# Editing an antibody Fv against a Lipomycetaceae protein

The target is a Lipomycetaceae protein containing a "transcriptional activator of glycolytic enzymes" domain, perhaps shown only in part: MDRATQSVDRFWEEWTVGINGSPSIEALNATFRASWRSEVAERKFYSQRLVLVRTIQYMVRTRHISHQEAVDELEKRRREENISLSRLCRLLKEEETKRTE

The starting Fv, numbered sequentially along each chain: VH: EVQLQESGPSLVKPSQTLSLTCSVTGDSVTSGFWSWIRKFPGNKLEYMGYITKKGDTYYHPSLKSRISITRDTSKNQHYLQLSSVTTEDTATYYCANYDLEYWGEGTLVTVSA VL: DIVLTQSPATLSVTPGDSVSLSCRASQSIWSFLHWYQQKSHESPRLLIKYATTLVSGIPSRFSGSGSGTDFTLSINSVETEDFGMYFCQQSEGPPYTFGGGTKLEIK

In silico complex, binder last:
């Protein structure tokens, strides 16, 4: 996964389409399952970013908006709060936990 | 294995309300998101709307004034109601899950005087 | 609304031929494109989800490719049971829409 990714929209492109000539994360999962992320650091990074996917899906399904609208809203939040993509993921994880409680 | 089956009348008169039932087996109606799709003569498919796990609904904008999707958790069923029908509502109606992986058999509904 | 344009409308082939069916979206839908087969008097059957992922139980002669706006369903060595209608469907955003279909028929 690309560690230089700093925005929700570029992360979403990497996940769904692929970036810089690389396969999408969806395609890697379908072909290789977990084996493409064998190193501990890569598994941790993937796990941290997975909350973005779950949050986008949650927003689409419950707010009846497009994936693009969900991506744009999260990126707007990230820019307005002046936080990193990693910090956004941690906040979303906390919010997800409270939502399921 | 999720299974879906539509039931309801095959003939409805103009201006009446079309009412269809989808019976779900192999999953709980509250565990998933459930949708209705119709196929018009000429092979045109339309995603009509869906109901969420919490009971919130999404409706196609062209149908929003006439459509209702509801459920009965005790019967494990969800329902389509389409009011003020015209001959243009003649179609085969399918129930499915949100992701359209599981489809009912479909039921042809003809709207005719 | 996101319009999906399928081409050709009809594709006539002999069993054993390899074919490609096109679906074009009016705007980017990333990977949120799904392919269905519908034979006469049957319900649609999901073949490919998320542009490229073959659904469990679907023969490996089916494959999907593309992203963004241009998508292809490929059938390597068409079999007699493959004749029927093929639809693409987008789930990027509501209203969710279908293409107009491609009829695959025997030559």

The heavy chain meets target Arg61 and the following loop at His64. The light chain covers a helical patch around Trp12, Thr16 and Val17, and reaches Glu26 and His67. Nothing here is measured: all structures and binding effects are computed. Each variant is compared with the parent, the best design so far.

## Light-chain F32L + Y50F

The F32L + Y50F form is predicted to grip the target far less tightly. In the parent, CDR-L1 Phe32 rests against target Trp12, Thr16 and His67, while CDR-L2 Tyr50 grazes Glu26. The variant has no reliable pose, and either edit could be responsible.

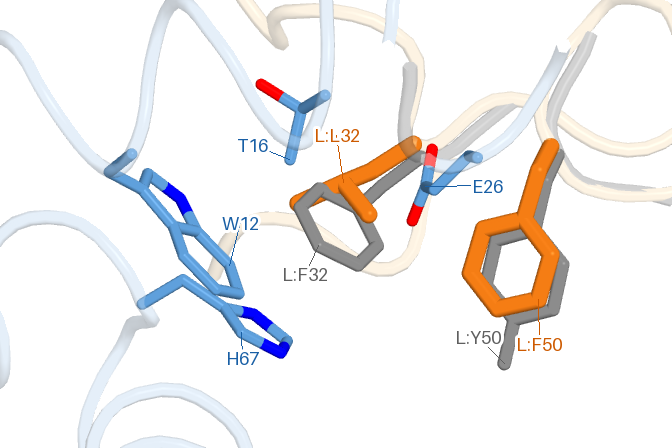
Light-chain F32L + Y50F overlaid on the parent's pose near Trp12, Thr16, Glu26 and His67, with old side chains gray, new ones orange and target residues blue. In every panel, a dashed line is a polar contact in that particular model; the text counts only contacts that most of the models share.

## Heavy-chain F33Y + light-chain E92R

Introduce F33Y + E92R and the model gives a steep decline in binding, with no settled pose. CDR-H1 Phe32's neighbour Phe33 normally lies against target Arg61. CDR-L3 Glu92 hydrogen-bonds to His67 and the Gln68 backbone, an arrangement that charge reversal might disturb.

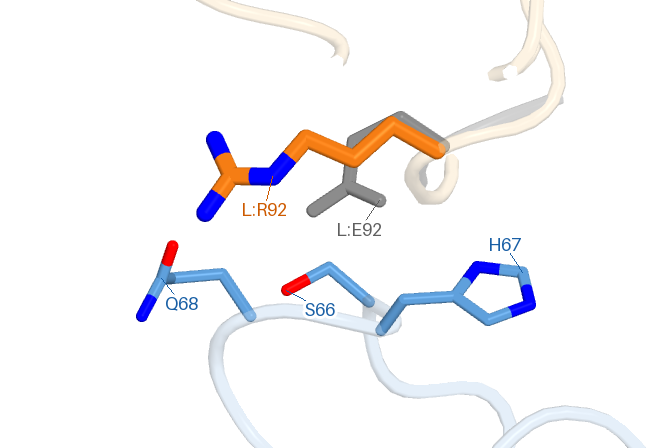
Light-chain E92R overlaid on the parent's pose beside target Ser66, His67 and Gln68.

## Light-chain Y50H

Introducing Y50H is expected to lower binding sharply, leaving no dependable pose. Tyr50 only brushes target Glu26, so its contacts do not explain the loss.

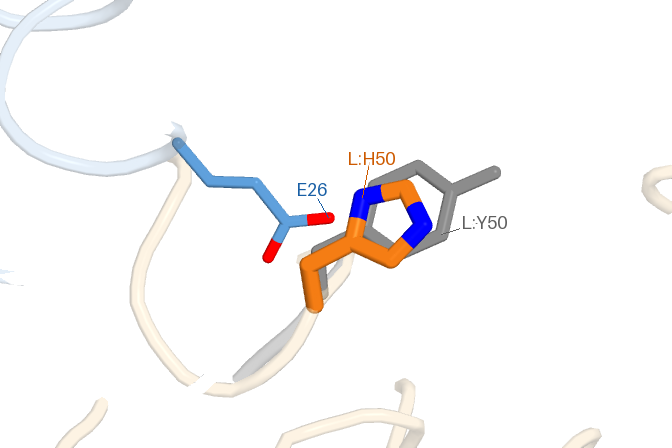
Light-chain Y50H overlaid on the parent's pose near target Glu26.

## Heavy-chain F33Y + T57P

The F33Y + T57P form is predicted to grip more tightly and becomes the parent. Tyr33 still packs against target Arg61, and its added hydroxyl bonds to Glu101. In CDR-H2, Pro57 loses threonine's backbone hydrogen bond to His64. Elsewhere, heavy-chain Asp99 gains a salt bridge to Arg61, and light-chain Thr53 meets Ala30. The credit cannot be divided, but since Tyr33 is tolerated here, E92R probably caused the earlier failure.

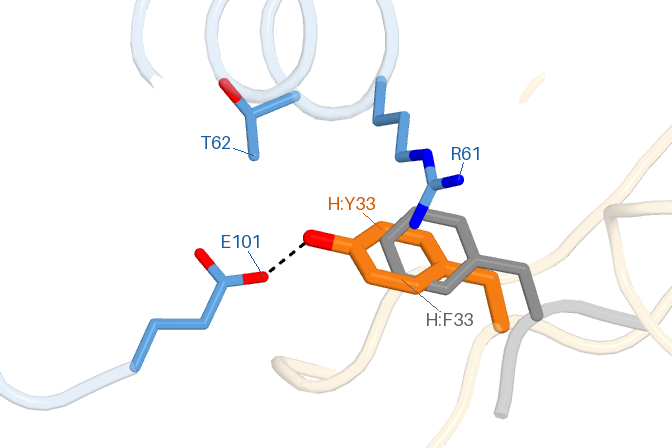
Heavy-chain F33Y with target Arg61, Thr62 and Glu101.

## Light-chain W30H + P94L

With W30H + P94L comes a large predicted decline in binding and an uncertain pose. CDR-L1 Trp30 spans target Trp12, Glu13, Val17 and Gln68, more surface than histidine is likely to cover. Leucine also removes the rigid CDR-L3 proline that sits against His64 and Ile65.

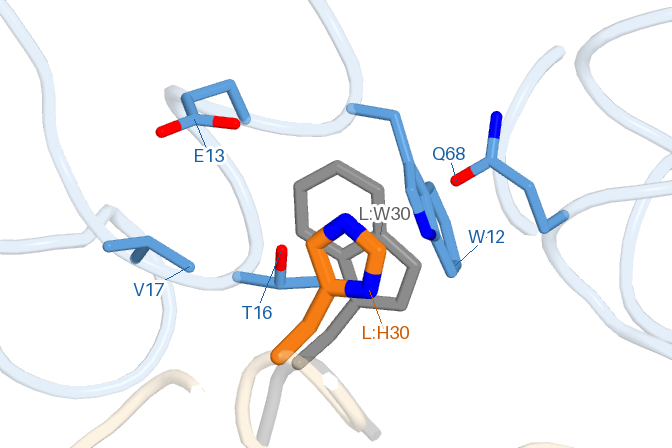
Light-chain W30H with target Trp12, Glu13, Val17 and Gln68.

## Heavy-chain Y98W + D99Y

Introducing Y98W + D99Y lowers predicted binding. In CDR-H3, Trp98 lies against target Arg61 as tyrosine does, but Tyr99 gives up the salt bridge for a glancing touch. Light-chain Trp30 also loses Gln68. The extra aromatic bulk apparently fails to make up for these losses.

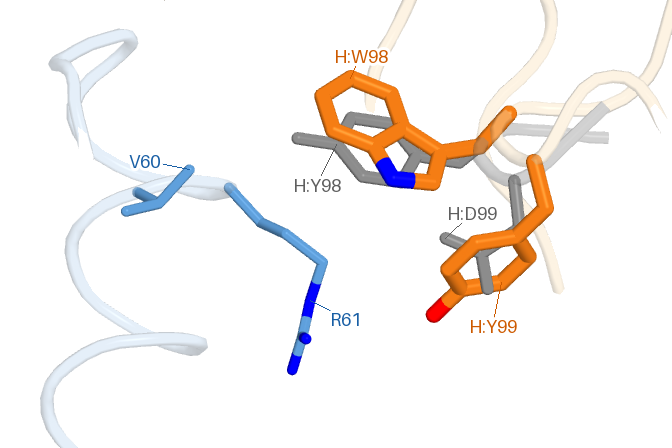
Heavy-chain Y98W + D99Y with target Val60 and Arg61.

## Heavy-chain D99Q + light-chain W30L

The D99Q + W30L form is modelled as gripping much less tightly, with no trustworthy pose. Glutamine lacks the charge that pairs with target Arg61, and leucine lacks the broad ring covering the Trp12 patch. Both changes could contribute.

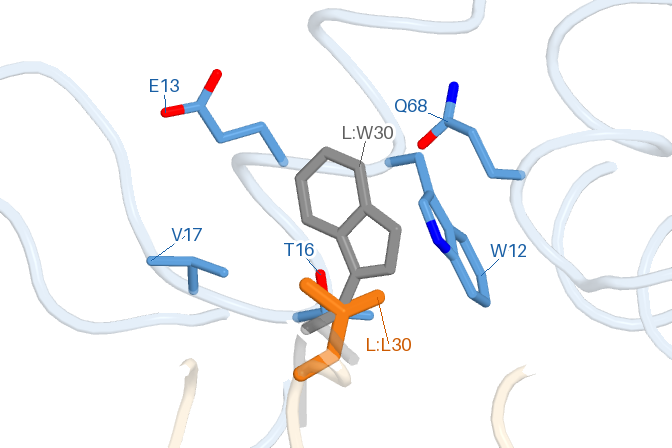
Light-chain W30L with target Trp12, Glu13, Val17 and Gln68.

## Heavy-chain Y50D + T52Y

Make these two CDR-H2 edits and computed binding declines. Tyr50 normally bonds to the target's Arg61 backbone and to His64, while Thr52 skims both. Neither replacement holds a lasting contact; aspartate is probably too short. The Asp99 salt bridge also goes, although light-chain Ser31 gains a bond to the target's Thr16 backbone.

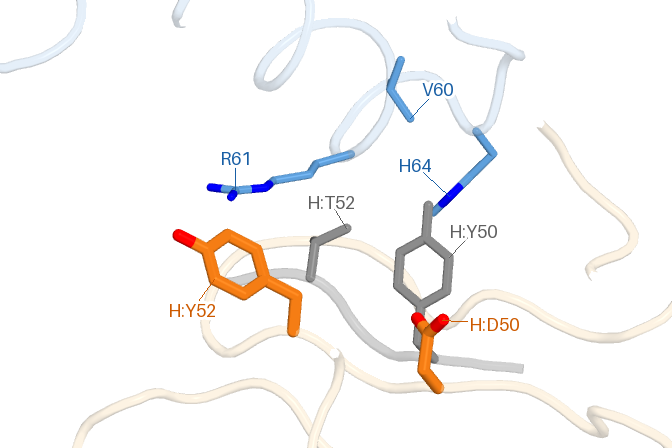
Heavy-chain Y50D + T52Y with target Val60, Arg61 and His64.

## Light-chain S31D + F32M

Introducing S31D + F32M should, by the model, lower binding greatly; no credible pose emerges. Ser31 touches target Thr16 and hydrogen-bonds to Glu26, so aspartate may set two negative charges together. Methionine also replaces the ring against Trp12, Thr16 and His67.

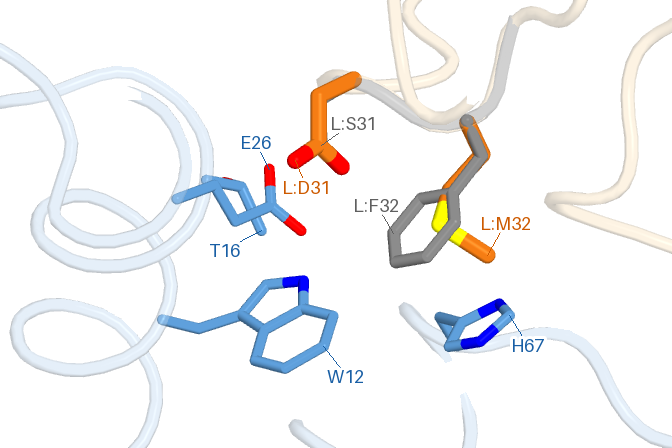
Light-chain S31D + F32M overlaid on the parent's pose near target Trp12, Thr16, Glu26 and His67.

## Light-chain F32Q

The F32Q form is predicted to hold the target more tightly and is the new parent. Gln32 keeps target His67 but lets go of Trp12 and Thr16, so added packing is not the explanation. A polar amide may suit this spot between His67 and Glu26. The ring is evidently dispensable, though the leucine and methionine variants carry second edits and cannot establish that polarity is required.

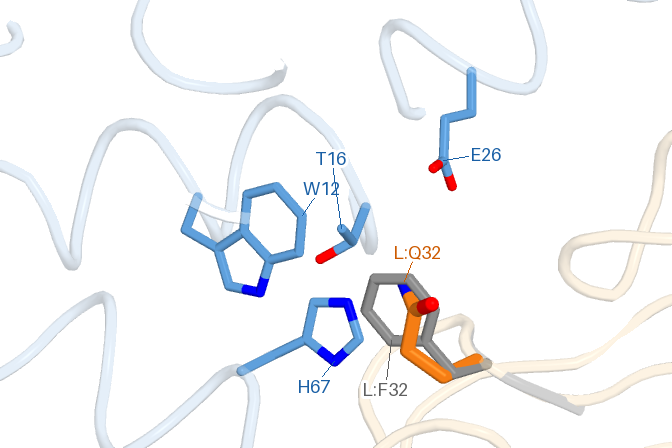
Light-chain F32Q with target Trp12, Thr16, Glu26 and His67.

## Heavy-chain Y58F + light-chain E92V

Introduce Y58F + E92V and predicted binding falls steeply, leaving the pose unresolved. Heavy-chain Tyr58, against target His64, loses only its hydroxyl. Glu92 now bonds to His67 through both backbone and side chain; valine cannot supply the latter, and its branching may strain the former.

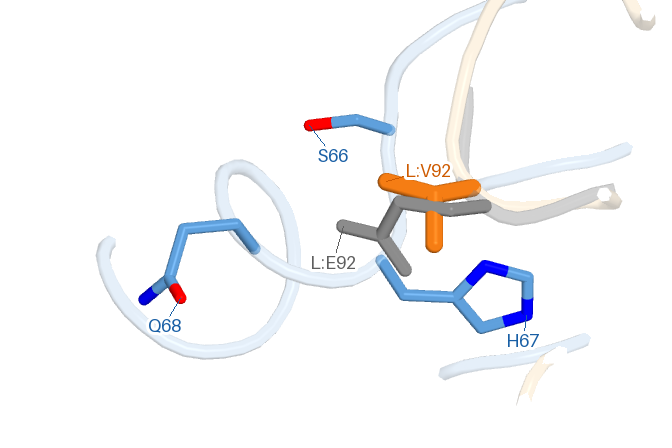
Light-chain E92V overlaid on the parent's pose beside target Ser66, His67 and Gln68.

## Light-chain W30Y + S31E

Introducing W30Y + S31E is expected to weaken binding severely, with no convincing pose. Tyrosine offers less surface than Trp30 to target Trp12, Glu13, Thr16 and Val17. Glutamate, like aspartate before it, trades Ser31's hydrogen bond for likely repulsion from Glu26.

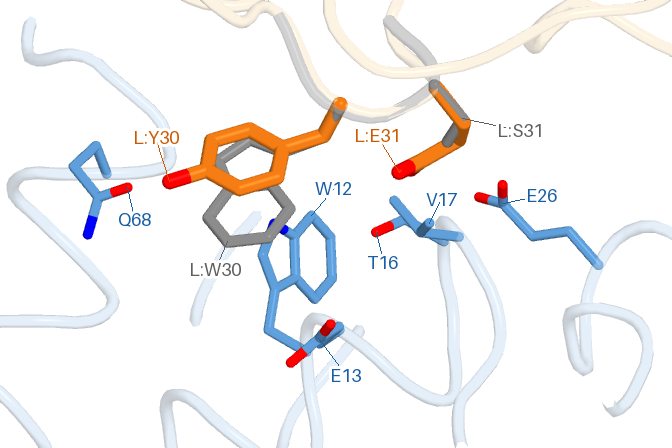
Light-chain W30Y + S31E overlaid on the parent's pose near target Trp12, Thr16, Val17 and Glu26.

## Light-chain S31G + E92I

The S31G + E92I form has a far weaker predicted grip and no well-defined pose. Glycine removes the hydroxyl serving target Glu26, and isoleucine removes the carboxylate at His67. Losing two polar contacts together plausibly explains it.

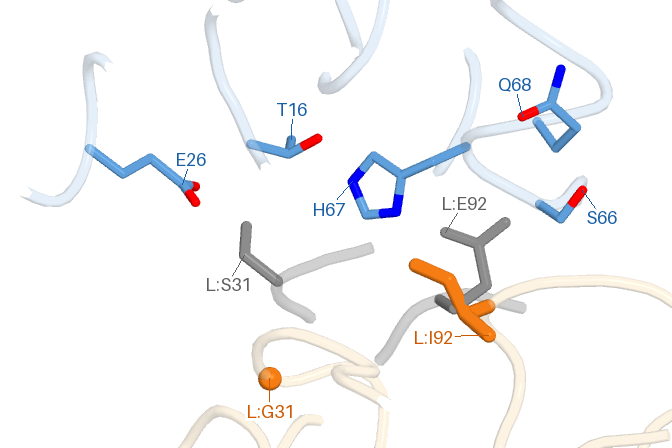
Light-chain S31G + E92I with target Thr16, Glu26, His67 and Gln68.

## Heavy-chain Y33H + Y98K

Introduce Y33H + Y98K and modelled binding drops a long way. His33 loses target Thr62 and Glu101 and hardly reaches Arg61. Lys98 holds no contact, perhaps repelled by that arginine. The pose shifts, breaking the bonds from heavy-chain Tyr50 and Asp99 to Arg61 and pulling light-chain Trp30 off Thr16.

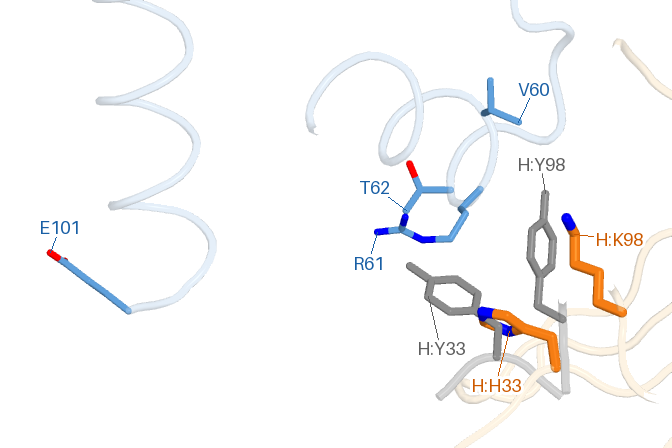
Heavy-chain Y33H + Y98K with target Arg61, Thr62 and Glu101.

## Heavy-chain D99W + light-chain T53V

Introducing D99W + T53V leaves predicted binding about the same, and the parent stays. Trp99 exchanges the salt bridge for packing on target Arg61, which heavy-chain Tyr50 now also contacts. CDR-L2 Val53 settles against Ala30, which threonine only grazes. Added packing seems able to offset the lost charge pair.

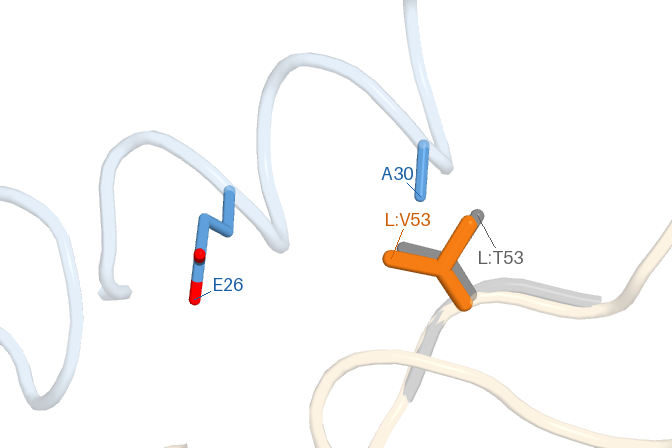
Light-chain T53V with target Glu26 and Ala30.

## Heavy-chain T52R + light-chain Y96W

The T52R + Y96W form is computed to grip far less tightly. Yet Arg52 improves on threonine's faint contacts, bonding to target His64 and the Thr62 backbone. CDR-L3 Trp96 loses only tyrosine's slight touch on Val60. The contacts do not account for this result.

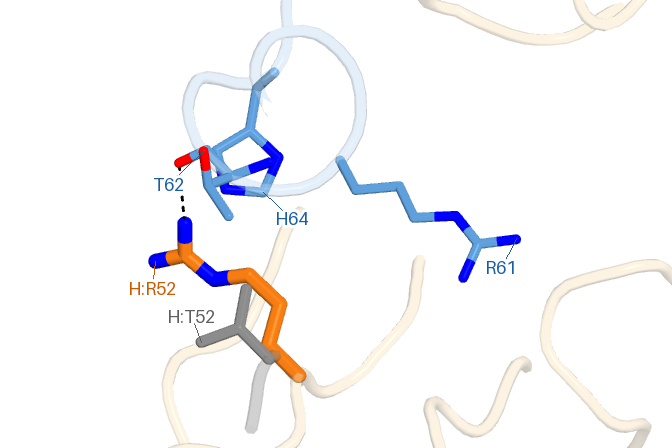
Heavy-chain T52R with target Arg61, Thr62 and His64.

## Heavy-chain T52I + light-chain Y50L

Introduce T52I + Y50L and predicted binding improves, so both edits are kept. Ile52 packs against target Thr62, where threonine skims Arg61 and His64. Leu50 rests on Glu26, where tyrosine grazes Glu26 and Gln57. Compact aliphatic side chains may fit these margins better, though neither edit is tested alone.

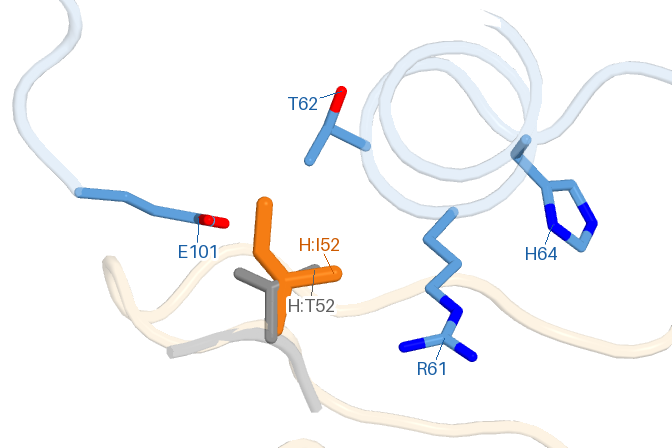
Heavy-chain T52I with target Arg61, Thr62, His64 and Glu101.

## The final design

The best design carries heavy-chain F33Y + T52I + T57P and light-chain F32Q + Y50L: VH: EVQLQESGPSLVKPSQTLSLTCSVTGDSVTSGYWSWIRKFPGNKLEYMGYIIKKGDPYYHPSLKSRISITRDTSKNQHYLQLSSVTTEDTATYYCANYDLEYWGEGTLVTVSA VL: DIVLTQSPATLSVTPGDSVSLSCRASQSIWSQLHWYQQKSHESPRLLIKLATTLVSGIPSRFSGSGSGTDFTLSINSVETEDFGMYFCQQSEGPPYTFGGGTKLEIK

It is predicted to bind far better than the start, with a confidently modelled interface.

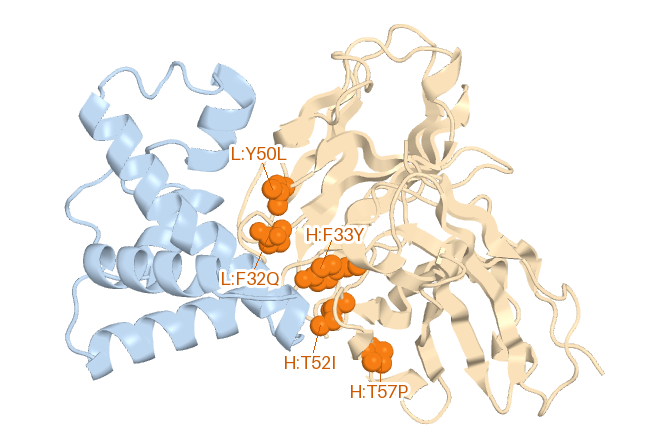
The final complex, with the target pale blue, the binder pale orange and changed side chains as orange spheres.

## What this target wants

Around target Arg61 and His64, the predictions favor heavy-chain tyrosines at 33, 50, 58 and 98, offering rings for packing and, at the first three, hydrogen bonds. Heavy-chain Asp99 supplies a countercharge, although tryptophan is tolerated there alongside light-chain Val53. Heavy-chain Ile52 adds packing against Thr62.

On the light chain, they favor broad Trp30 over the target's Trp12 patch, Ser31 as a small hydrogen-bond donor to Glu26, and Gln32 and Glu92 at His67. Leu50 beside Glu26 and Pro94 against His64 and Ile65 round out the interface.

The models argue against shrinking light-chain Trp30, replacing light-chain Glu92, putting histidine at light-chain 50, or placing acids near target Glu26 and lysine near Arg61. Most of these warnings rest on paired edits; only light-chain Y50H and F32Q are tested singly.